The target is the molybdopterin synthase sulfur carrier subunit from Actinomycetes.

Target sequence: MKTVQTTETAVVTLTVRYFAAAKAAAGTAEEQLEVPAGATIDEALAAARSRHDTEFARVLERCSFLLDEVAVRDKSQVVHEGATLDVLPPFAGG

Starting nanobody, numbered sequentially along the chain: QVQLVESGGGLVQAGGSLRLSCAASGITDGLALMAWYRQDPGKQRALVARIFDDGDIEYDDSVKGRFTISRDNAKNTVHLQMNSLKPEDTAVYYCNAYDDRILEQYWGQGTQVTVSS

The predicted pose of the binder on its target:
């Protein structure tokens, strides 16, 4: 059996892109996030919320997401290094 | 059921123009996003342009200034005006739409665009 050496959680970097109302709430069109390797989309979103205010959190609750341009149905999906997460506010109606 | 129907593809000489159209039917609400992708044989589909229901637009850098995307939300129709076409634009172009209320993406059958030198 091997002794486990000091563990250092590797991080992955993802780009979060904000559109329409989400862009206004975030105050930027995009940002880079570092999250622990193995982090889920939910955990990445929590990291994004911690960088912004209450209004951003409220807007984010209504958003849906694309990961590398594919619709996210399961936010327990793990984000990979270099991923792009698009934050899309709901269809506004007409 | 939702269907995307594309039209407007074809053969054109370099420097020419084409206008692609795509109509979505079977939609009960609206579409948060409509887009055009293109694909060479053996490669993954690549985004060309996408347009949100509020008019926010994103273009791939290779087409910026030459292509214009537009949509008619009342008709769930998206268009791609392609000007100053180059042989490198030769691809199958796919219409794409995203319904955020049910988290579904839809794809058309694709339309061939061929640009001769």
């Amino acid at each position: 059996m091997k002794t486990v050496q000091t563990t250092e959680t590797a991080v992955v970097t993802l780009t979060v892109r904000y559109f329409a109302a989400a862009k206004a709430a975030a105050g930027t069109a995009e940002e880079q996030l570092e999250v622990p390797a193995g982090a889920t989309i939910d955990e990445a979103l929590a990291a994004a919320r911690s960088r912004h205010d209450t209004e951003f959190a409220r807007v984010l609750e209504r958003c849906s997401f694309l990961l590398d341009e594919v619709a996210v149905r399961d936010k327990s999906q793990v984000v990979h290094e270099g991923a792009t997460l698009d934050v899309l506010p709901p269809f506004a109606g007409g | 059921q939702v269907q995307l129907v594309e039209s407007g593809g074809g053969l054109v000489q370099a420097g020419g123009s084409l206008r692609l159209s795509c109509a979505a039917s079977g939609i009960t609400d609206g579409l948060a996003l409509m887009a055009w992708y293109r694909q060479d044989p053996g490669k993954q589909r690549a985004l060309v342009a996408r347009i949100f229901d509020d008019g926010d637009i994103e273009y791939d850098d290779s087409v910026k200034g030459r292509f214009t995307i537009s949509r008619d939300n009342a008709k769930n129709t998206v268009h791609l005006q392609m000007n100053s076409l180059k042989p490198e634009d030769t691809a199958v172009y796919y219409c794409n739409a995203y319904d955020d209320r049910i988290l579904e993406q839809y794809w058309g059958q694709g339309t061939q665009v061929t640009v001769s030198s």

Every structure and every change in binding described here comes from a computational prediction of the interface, and none has been measured.

## Variant 1: D29F and L103P

In the starting nanobody, D29 in CDR1 has no stable contact with the target. L103 in CDR3 rests against the target's R73 and hydrogen bonds to it through the backbone.

The variant ranks far lower, and the starting design remains the incumbent, the best so far. No reliable binding arrangement emerges. Proline restricts the backbone and lacks an amide hydrogen, so it may disrupt the loop beside R73, although the new phenylalanine could also be responsible.

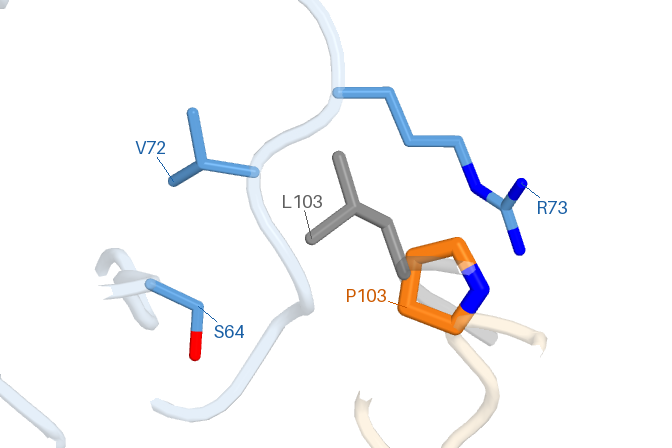
L103P is shown near target S64, V72 and R73, with the old side chain gray, the new one orange and target residues blue. In every panel, a dashed line is a polar contact in that particular model; the text follows the consensus of the predictions, so the two can differ.

## Variant 2: D53Y and R101N

D53 in CDR2 lies against target F91 and hydrogen bonds to the backbone of target A92. R101 in CDR3 only grazes F91.

Predicted binding is stronger, and this variant becomes the incumbent, carrying both mutations forward. Y53 keeps the F91 contact without the A92 bond, while N101 has no lasting contact. Elsewhere, binder E58 settles against target R17, and binder D100 leaves target P90. An aromatic ring plausibly suits the nonpolar F91 better than a carboxylate does, but removing the arginine may contribute too.

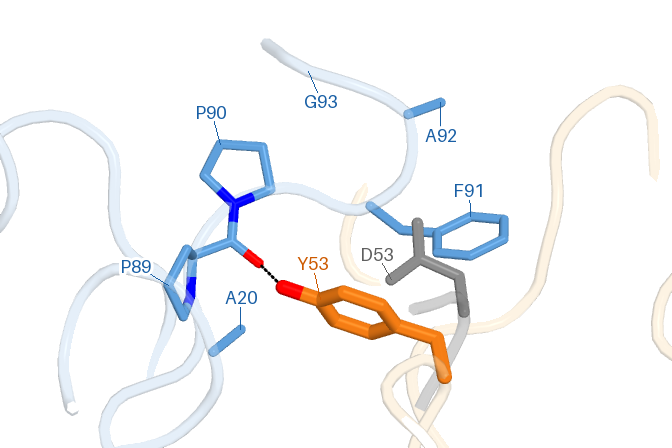
D53Y is shown with target P90, F91 and A92.

## Variant 3: E58Y and Q105E

E58 in CDR2 forms a salt bridge with target R17. Q105 in CDR3 lies against target V70 and A71 and hydrogen bonds to the backbone of E69 and A71.

This pair ranks far below the incumbent, and the model cannot place the nanobody with confidence. Either mutation could be costly. Tyrosine gives up the charge that pairs with R17, while glutamate cannot donate hydrogen bonds as glutamine does and brings a negative charge toward E69.

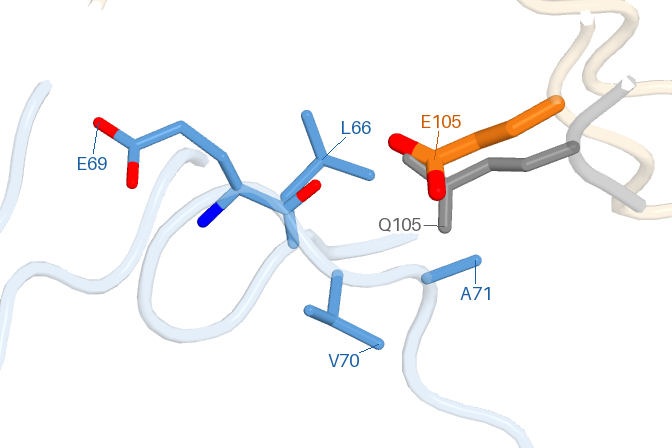
Q105E is shown with target E69, V70 and A71.

## Variant 4: D56I and Y98L

D56 in CDR2 makes a salt bridge with K23 on a target helix. Y98 in CDR3 hydrogen bonds to target S64 and covers L66, A71 and L88.

Predicted binding is much weaker, with no dependable model of the complex. Isoleucine cannot pair with the lysine, and leucine has neither the hydroxyl nor the reach of tyrosine. Both losses are plausible causes, and this variant cannot separate them.

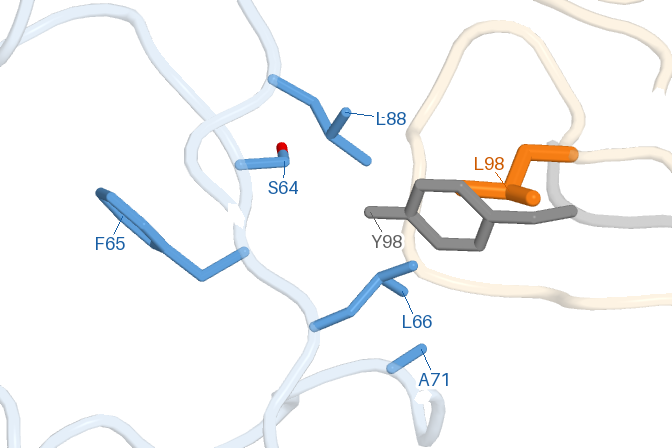
Y98L is shown with target S64, L66, A71 and L88.

## Variant 5: L33G and Y98L

L33 in CDR1 brushes target L66. Y98 again starts out bonded to target S64 and lying across L66, A71 and L88.

The variant falls far down the ranking, and its placement is again uncertain. Two poor results now share Y98L, which suggests that a nonpolar side chain alone is not enough here. However, glycine also removes bulk near the same patch and may loosen CDR1.

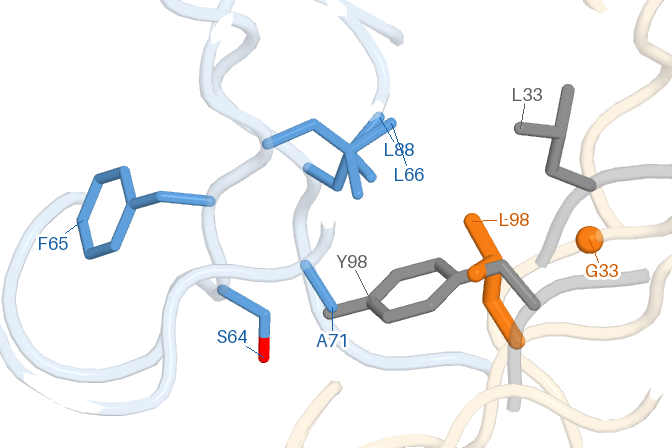
Y98L and L33G are shown with target S64, L66 and L88.

## Variant 6: L33F and D54T

Both original residues make only light contact, L33 with target L66 and D54 in CDR2 with target A20.

The result ranks lower than the incumbent. F33 now presses against L66 and L88, while T54 has no persistent contact. Binder R50 gains a salt bridge to target E69, and D100 regains P90. However, binder D56 loses its salt bridge to K23, and L47 and E58 no longer nestle against E69 and R17, respectively. The larger ring may shift the nanobody, trading existing contacts for new ones, though D54T could also disturb CDR2.

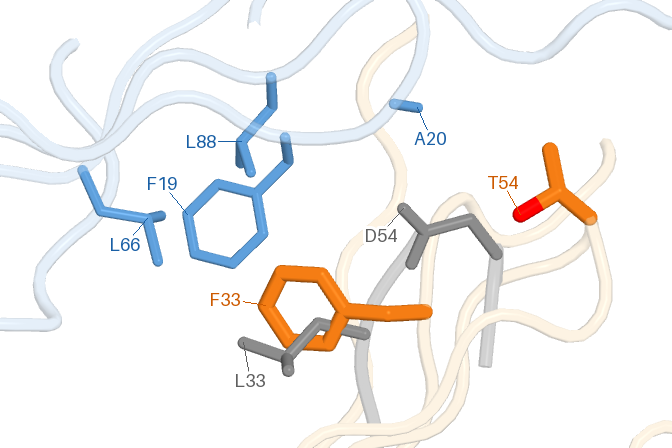
L33F and D54T are shown with target A20, L66 and L88.

## Variant 7: Y53D and D100N

Y53 rests on target F91, and D100 in CDR3 hydrogen bonds to that residue's backbone.

Predicted binding weakens sharply. The restored D53 still touches F91, but N100 loses the hydrogen bond and only skims target S64, L88, P89 and P90. Aspartate and asparagine are similar in size, so the carboxylate may be the better partner for this backbone. The simultaneous loss of the tyrosine ring leaves the cause open.

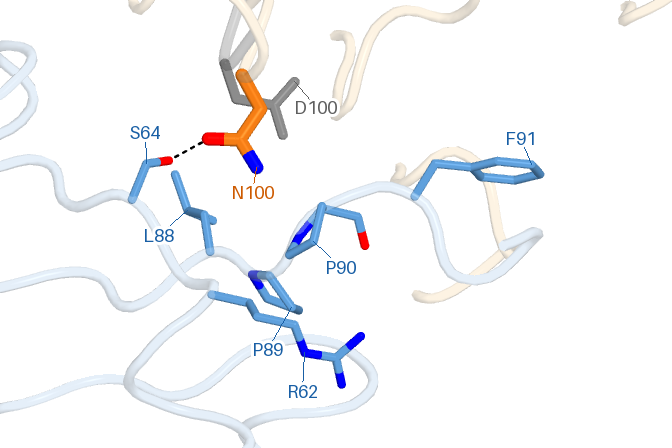
D100N is shown with target S64, P90 and F91.

## Variant 8: I102V and L103M

I102 and L103, neighbors in CDR3, both hydrogen bond to target R73 through their backbones, and L103 also leans against it.

The incumbent stays ahead, as this variant ranks lower. V102 has no stable contact, while M103 keeps its backbone bond but lies against target S64 instead of R73. Even conservative mutations can alter backbone contacts, perhaps because side-chain shape helps position the loop.

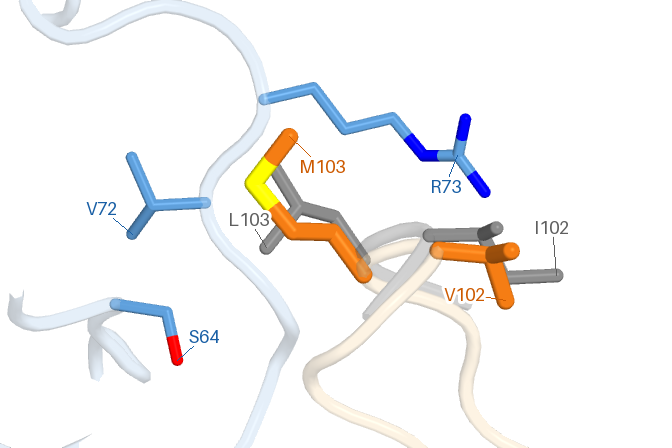
L103M and I102V are shown with target S64, V72 and R73.

## Variant 9: Y53D and D100P

The mutations replace Y53, which lies against target F91, and D100, which bonds to the F91 backbone.

Predicted binding is weaker than the incumbent's. D53 retains contact with F91, and P100 exchanges the hydrogen bond for contact with target P90. The drop is smaller than in variant 7, which differs only at position 100. Proline therefore seems better tolerated than asparagine, possibly because its ring fits against P90.

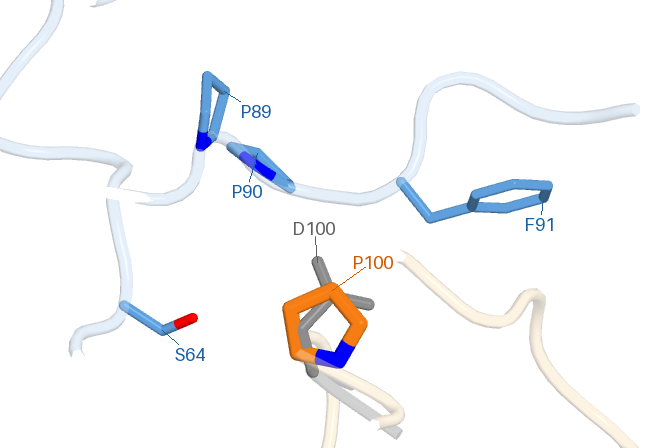
D100P is shown with target P89, P90 and F91.

## Variant 10: F52Y and L103F

F52 in CDR2 sits against F19 and L88 on the target's strands. L103 contacts target R73 and bonds to it through the backbone.

This variant ranks far lower. Y52 keeps both nonpolar contacts and adds a hydrogen bond to target D86. F103 keeps the backbone bond but lies against S64, and binder E58 fits less closely against R17. An added hydrogen bond need not help, since burying a hydroxyl costs it its bonds to water. The bulk of F103 may also be unfavorable.

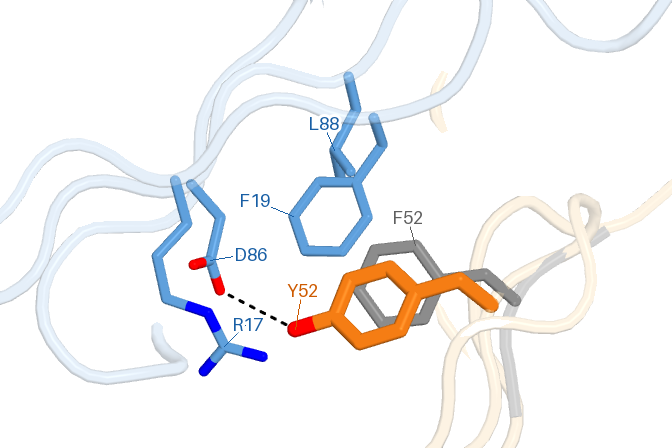
F52Y is shown with target F19, D86 and L88.

## Variant 11: A32D and L103I

A32 in CDR1 is just within reach of target F91, while L103 makes its usual contact and backbone bond with target R73.

Much weaker binding is predicted. I103 preserves both interactions, and D32 now sits against F91, but binder L47 and E58 lose their close fit with target E69 and R17. A likely penalty is placing a charged group against a nonpolar ring, although isoleucine's different branching could matter too.

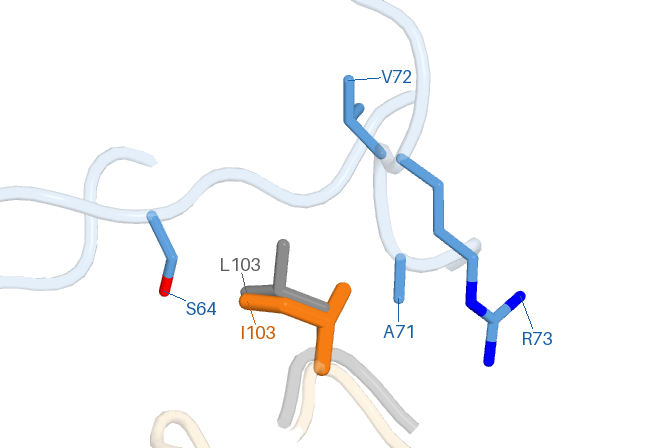
L103I is shown with target S64, V72 and R73.

## Variant 12: A32I and E104D

The small A32 makes only marginal contact with target F91. E104 in CDR3 forms a salt bridge with target R73.

The variant ranks far higher and becomes the incumbent, with both mutations retained. I32 reaches L88 as well as F91, and the shorter D104 keeps the salt bridge. Binder Y98 fits more closely against S64, while D100 loses its bond to F91 and Q105 its contact with V70. Isoleucine probably fills a nonpolar space that alanine leaves open, which would also fit the poor result with aspartate there. E104D may share the credit.

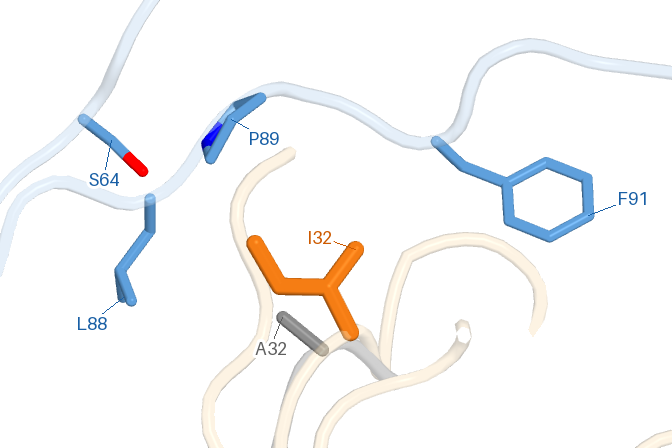
A32I is shown with target L88, P89 and F91.

## Variant 13: E58Q and Y98T

E58 pairs with target R17. Y98 hydrogen bonds to target S64 and lies against S64, L66, A71 and L88.

Against the new incumbent, predicted binding is far weaker. Q58 loses the salt bridge and touches target F19, while T98 makes no lasting contact. Other contacts rearrange, including binder I32 leaving L88. Threonine has a hydroxyl but is probably too short to stand in for tyrosine, and neutralizing E58 may add to the loss.

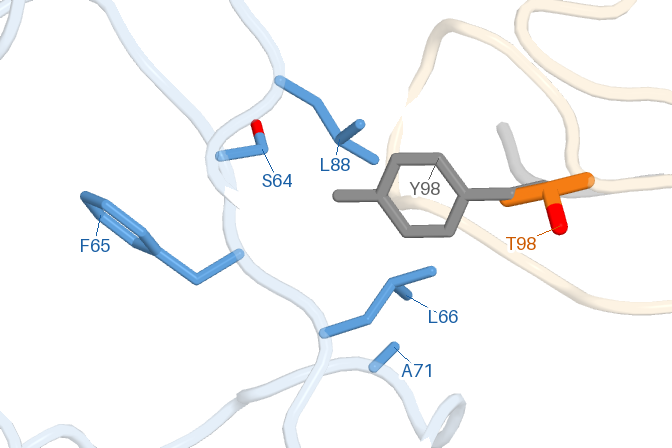
Y98T is shown with target S64, L66, A71 and L88.

## Variant 14: Y53D and L103P

In this incumbent, Y53 lies against target P90 and F91 and hydrogen bonds to the P90 backbone. L103 only brushes target S64, A71, V72 and R73.

The pair ranks much lower. D53 touches F91 and bonds to the A92 backbone but gives up P90, and P103 has no stable contact. Binder D100 regains its bond to F91, while framework residue Y37 loses one to target E69. Both the missing ring and a proline-constrained CDR3 could contribute.

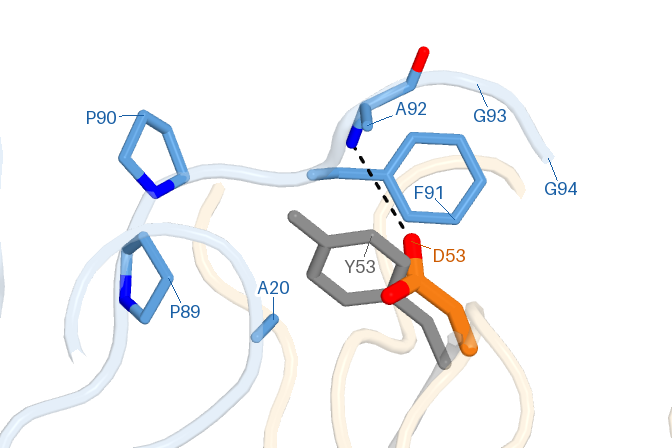
Y53D is shown with target P90, F91 and A92.

## Variant 15: D54P and D100Y

D54 now rests against target A20, and D100 has only faint contacts with target S64, P90 and F91.

Predicted binding drops steeply. P54 loses A20, while Y100 lies against S64 and P90 and bonds to the backbone of target R62. Binder Y53 loses both its contact and its bond with P90. The new tyrosine may crowd out Y53, or the adjacent proline may reshape CDR2.

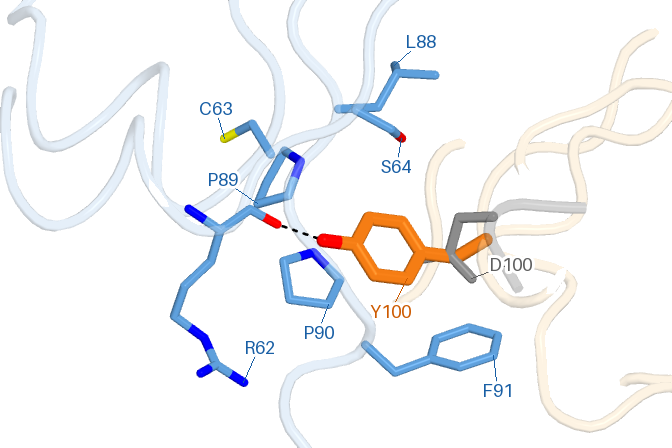
D100Y is shown with target R62, S64 and P90.

## Variant 16: Y53D and D54S

Y53 covers target P90 and F91 and bonds to the P90 backbone, while its neighbor D54 contacts target A20.

The ranking is far lower. D53 again contacts F91 and bonds to A92, and S54 only grazes A20. Binder F52 loses A20 and P89, and Y37 loses its bond to E69. The smaller side chains may leave CDR2 less well seated.

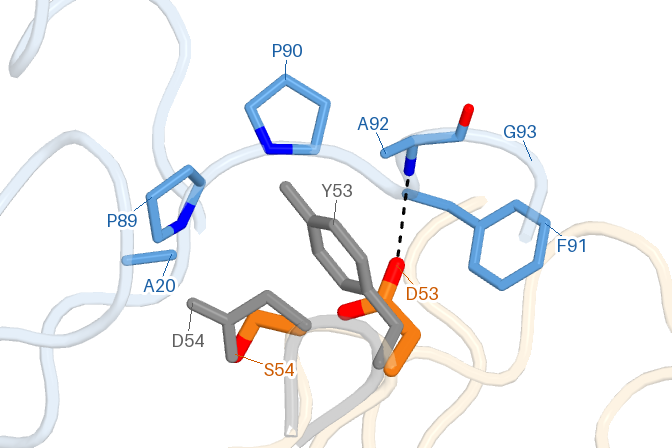
Y53D and D54S are shown with target A20, P90 and F91.

## Variant 17: Y53D and D104E

Y53 holds target P90 and F91, and D104 pairs with target R73. Both mutations restore starting residues.

Predicted binding is much weaker, so the incumbent stands. E104 keeps the salt bridge, and D53 returns to F91 and A92. Binder D100 and Q105 recover their links to F91 and V70, but F52 and Y37 suffer the same losses as in variant 16. That repetition points toward Y53D, although the longer glutamate may also matter. Keeping I32 is not enough to hold the incumbent's rank.

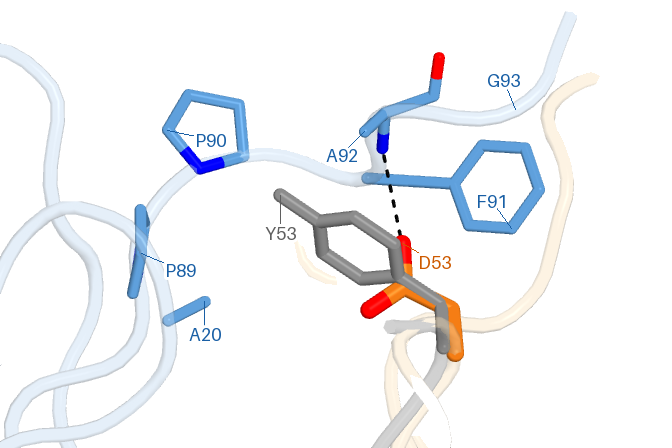
Y53D is shown with target P90, F91 and A92.

## What this target wants

The best design is variant 12, which carries A32I, D53Y, R101N and E104D and ranks far above the start, with a confidently predicted interface.

Final sequence: QVQLVESGGGLVQAGGSLRLSCAASGITDGLILMAWYRQDPGKQRALVARIFYDGDIEYDDSVKGRFTISRDNAKNTVHLQMNSLKPEDTAVYYCNAYDDNILDQYWGQGTQVTVSS

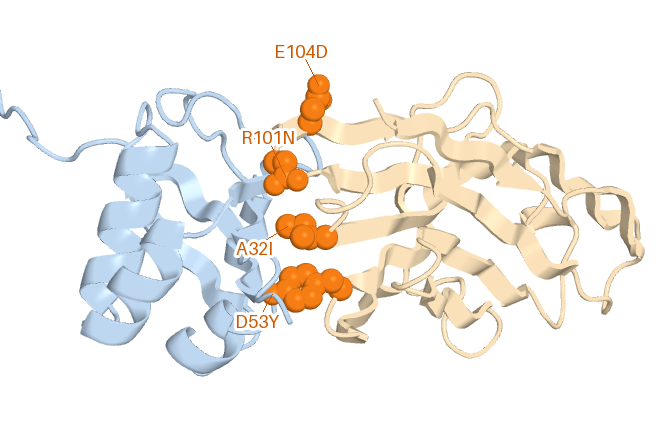
The final complex has the target in pale blue, the binder in pale orange and the side chains that differ from the start as orange spheres.

The predictions favor well-fitted nonpolar and aromatic side chains over the target's hydrophobic surface. Binder I32 meets target L88 and F91, L33 meets L88, and F52 spans F19, A20, L88 and P89. Tyrosine suits positions 53 and 98, where it combines a broad ring with a hydrogen bond, to the target's P90 backbone and S64, respectively.

Around this surface, they favor complementary charges: binder D56 with target K23, E58 with R17, D104 with R73, and R50 with D86, even though R50 also lies near the like-charged R17. Binder Q105 hydrogen bonds to the backbone of target E69 and A71, while framework residues Y37 and L47 also engage E69.

The predictions argue against aspartate at 32 or 53, smaller residues at 98, removing the charge at 56 or 58, and replacing L103. Larger rings at 33, 52 and 100 add contacts, yet those variants rank lower. Because every variant changes two residues, these preferences remain inferences, best supported where a pattern recurs, as at positions 53 and 98.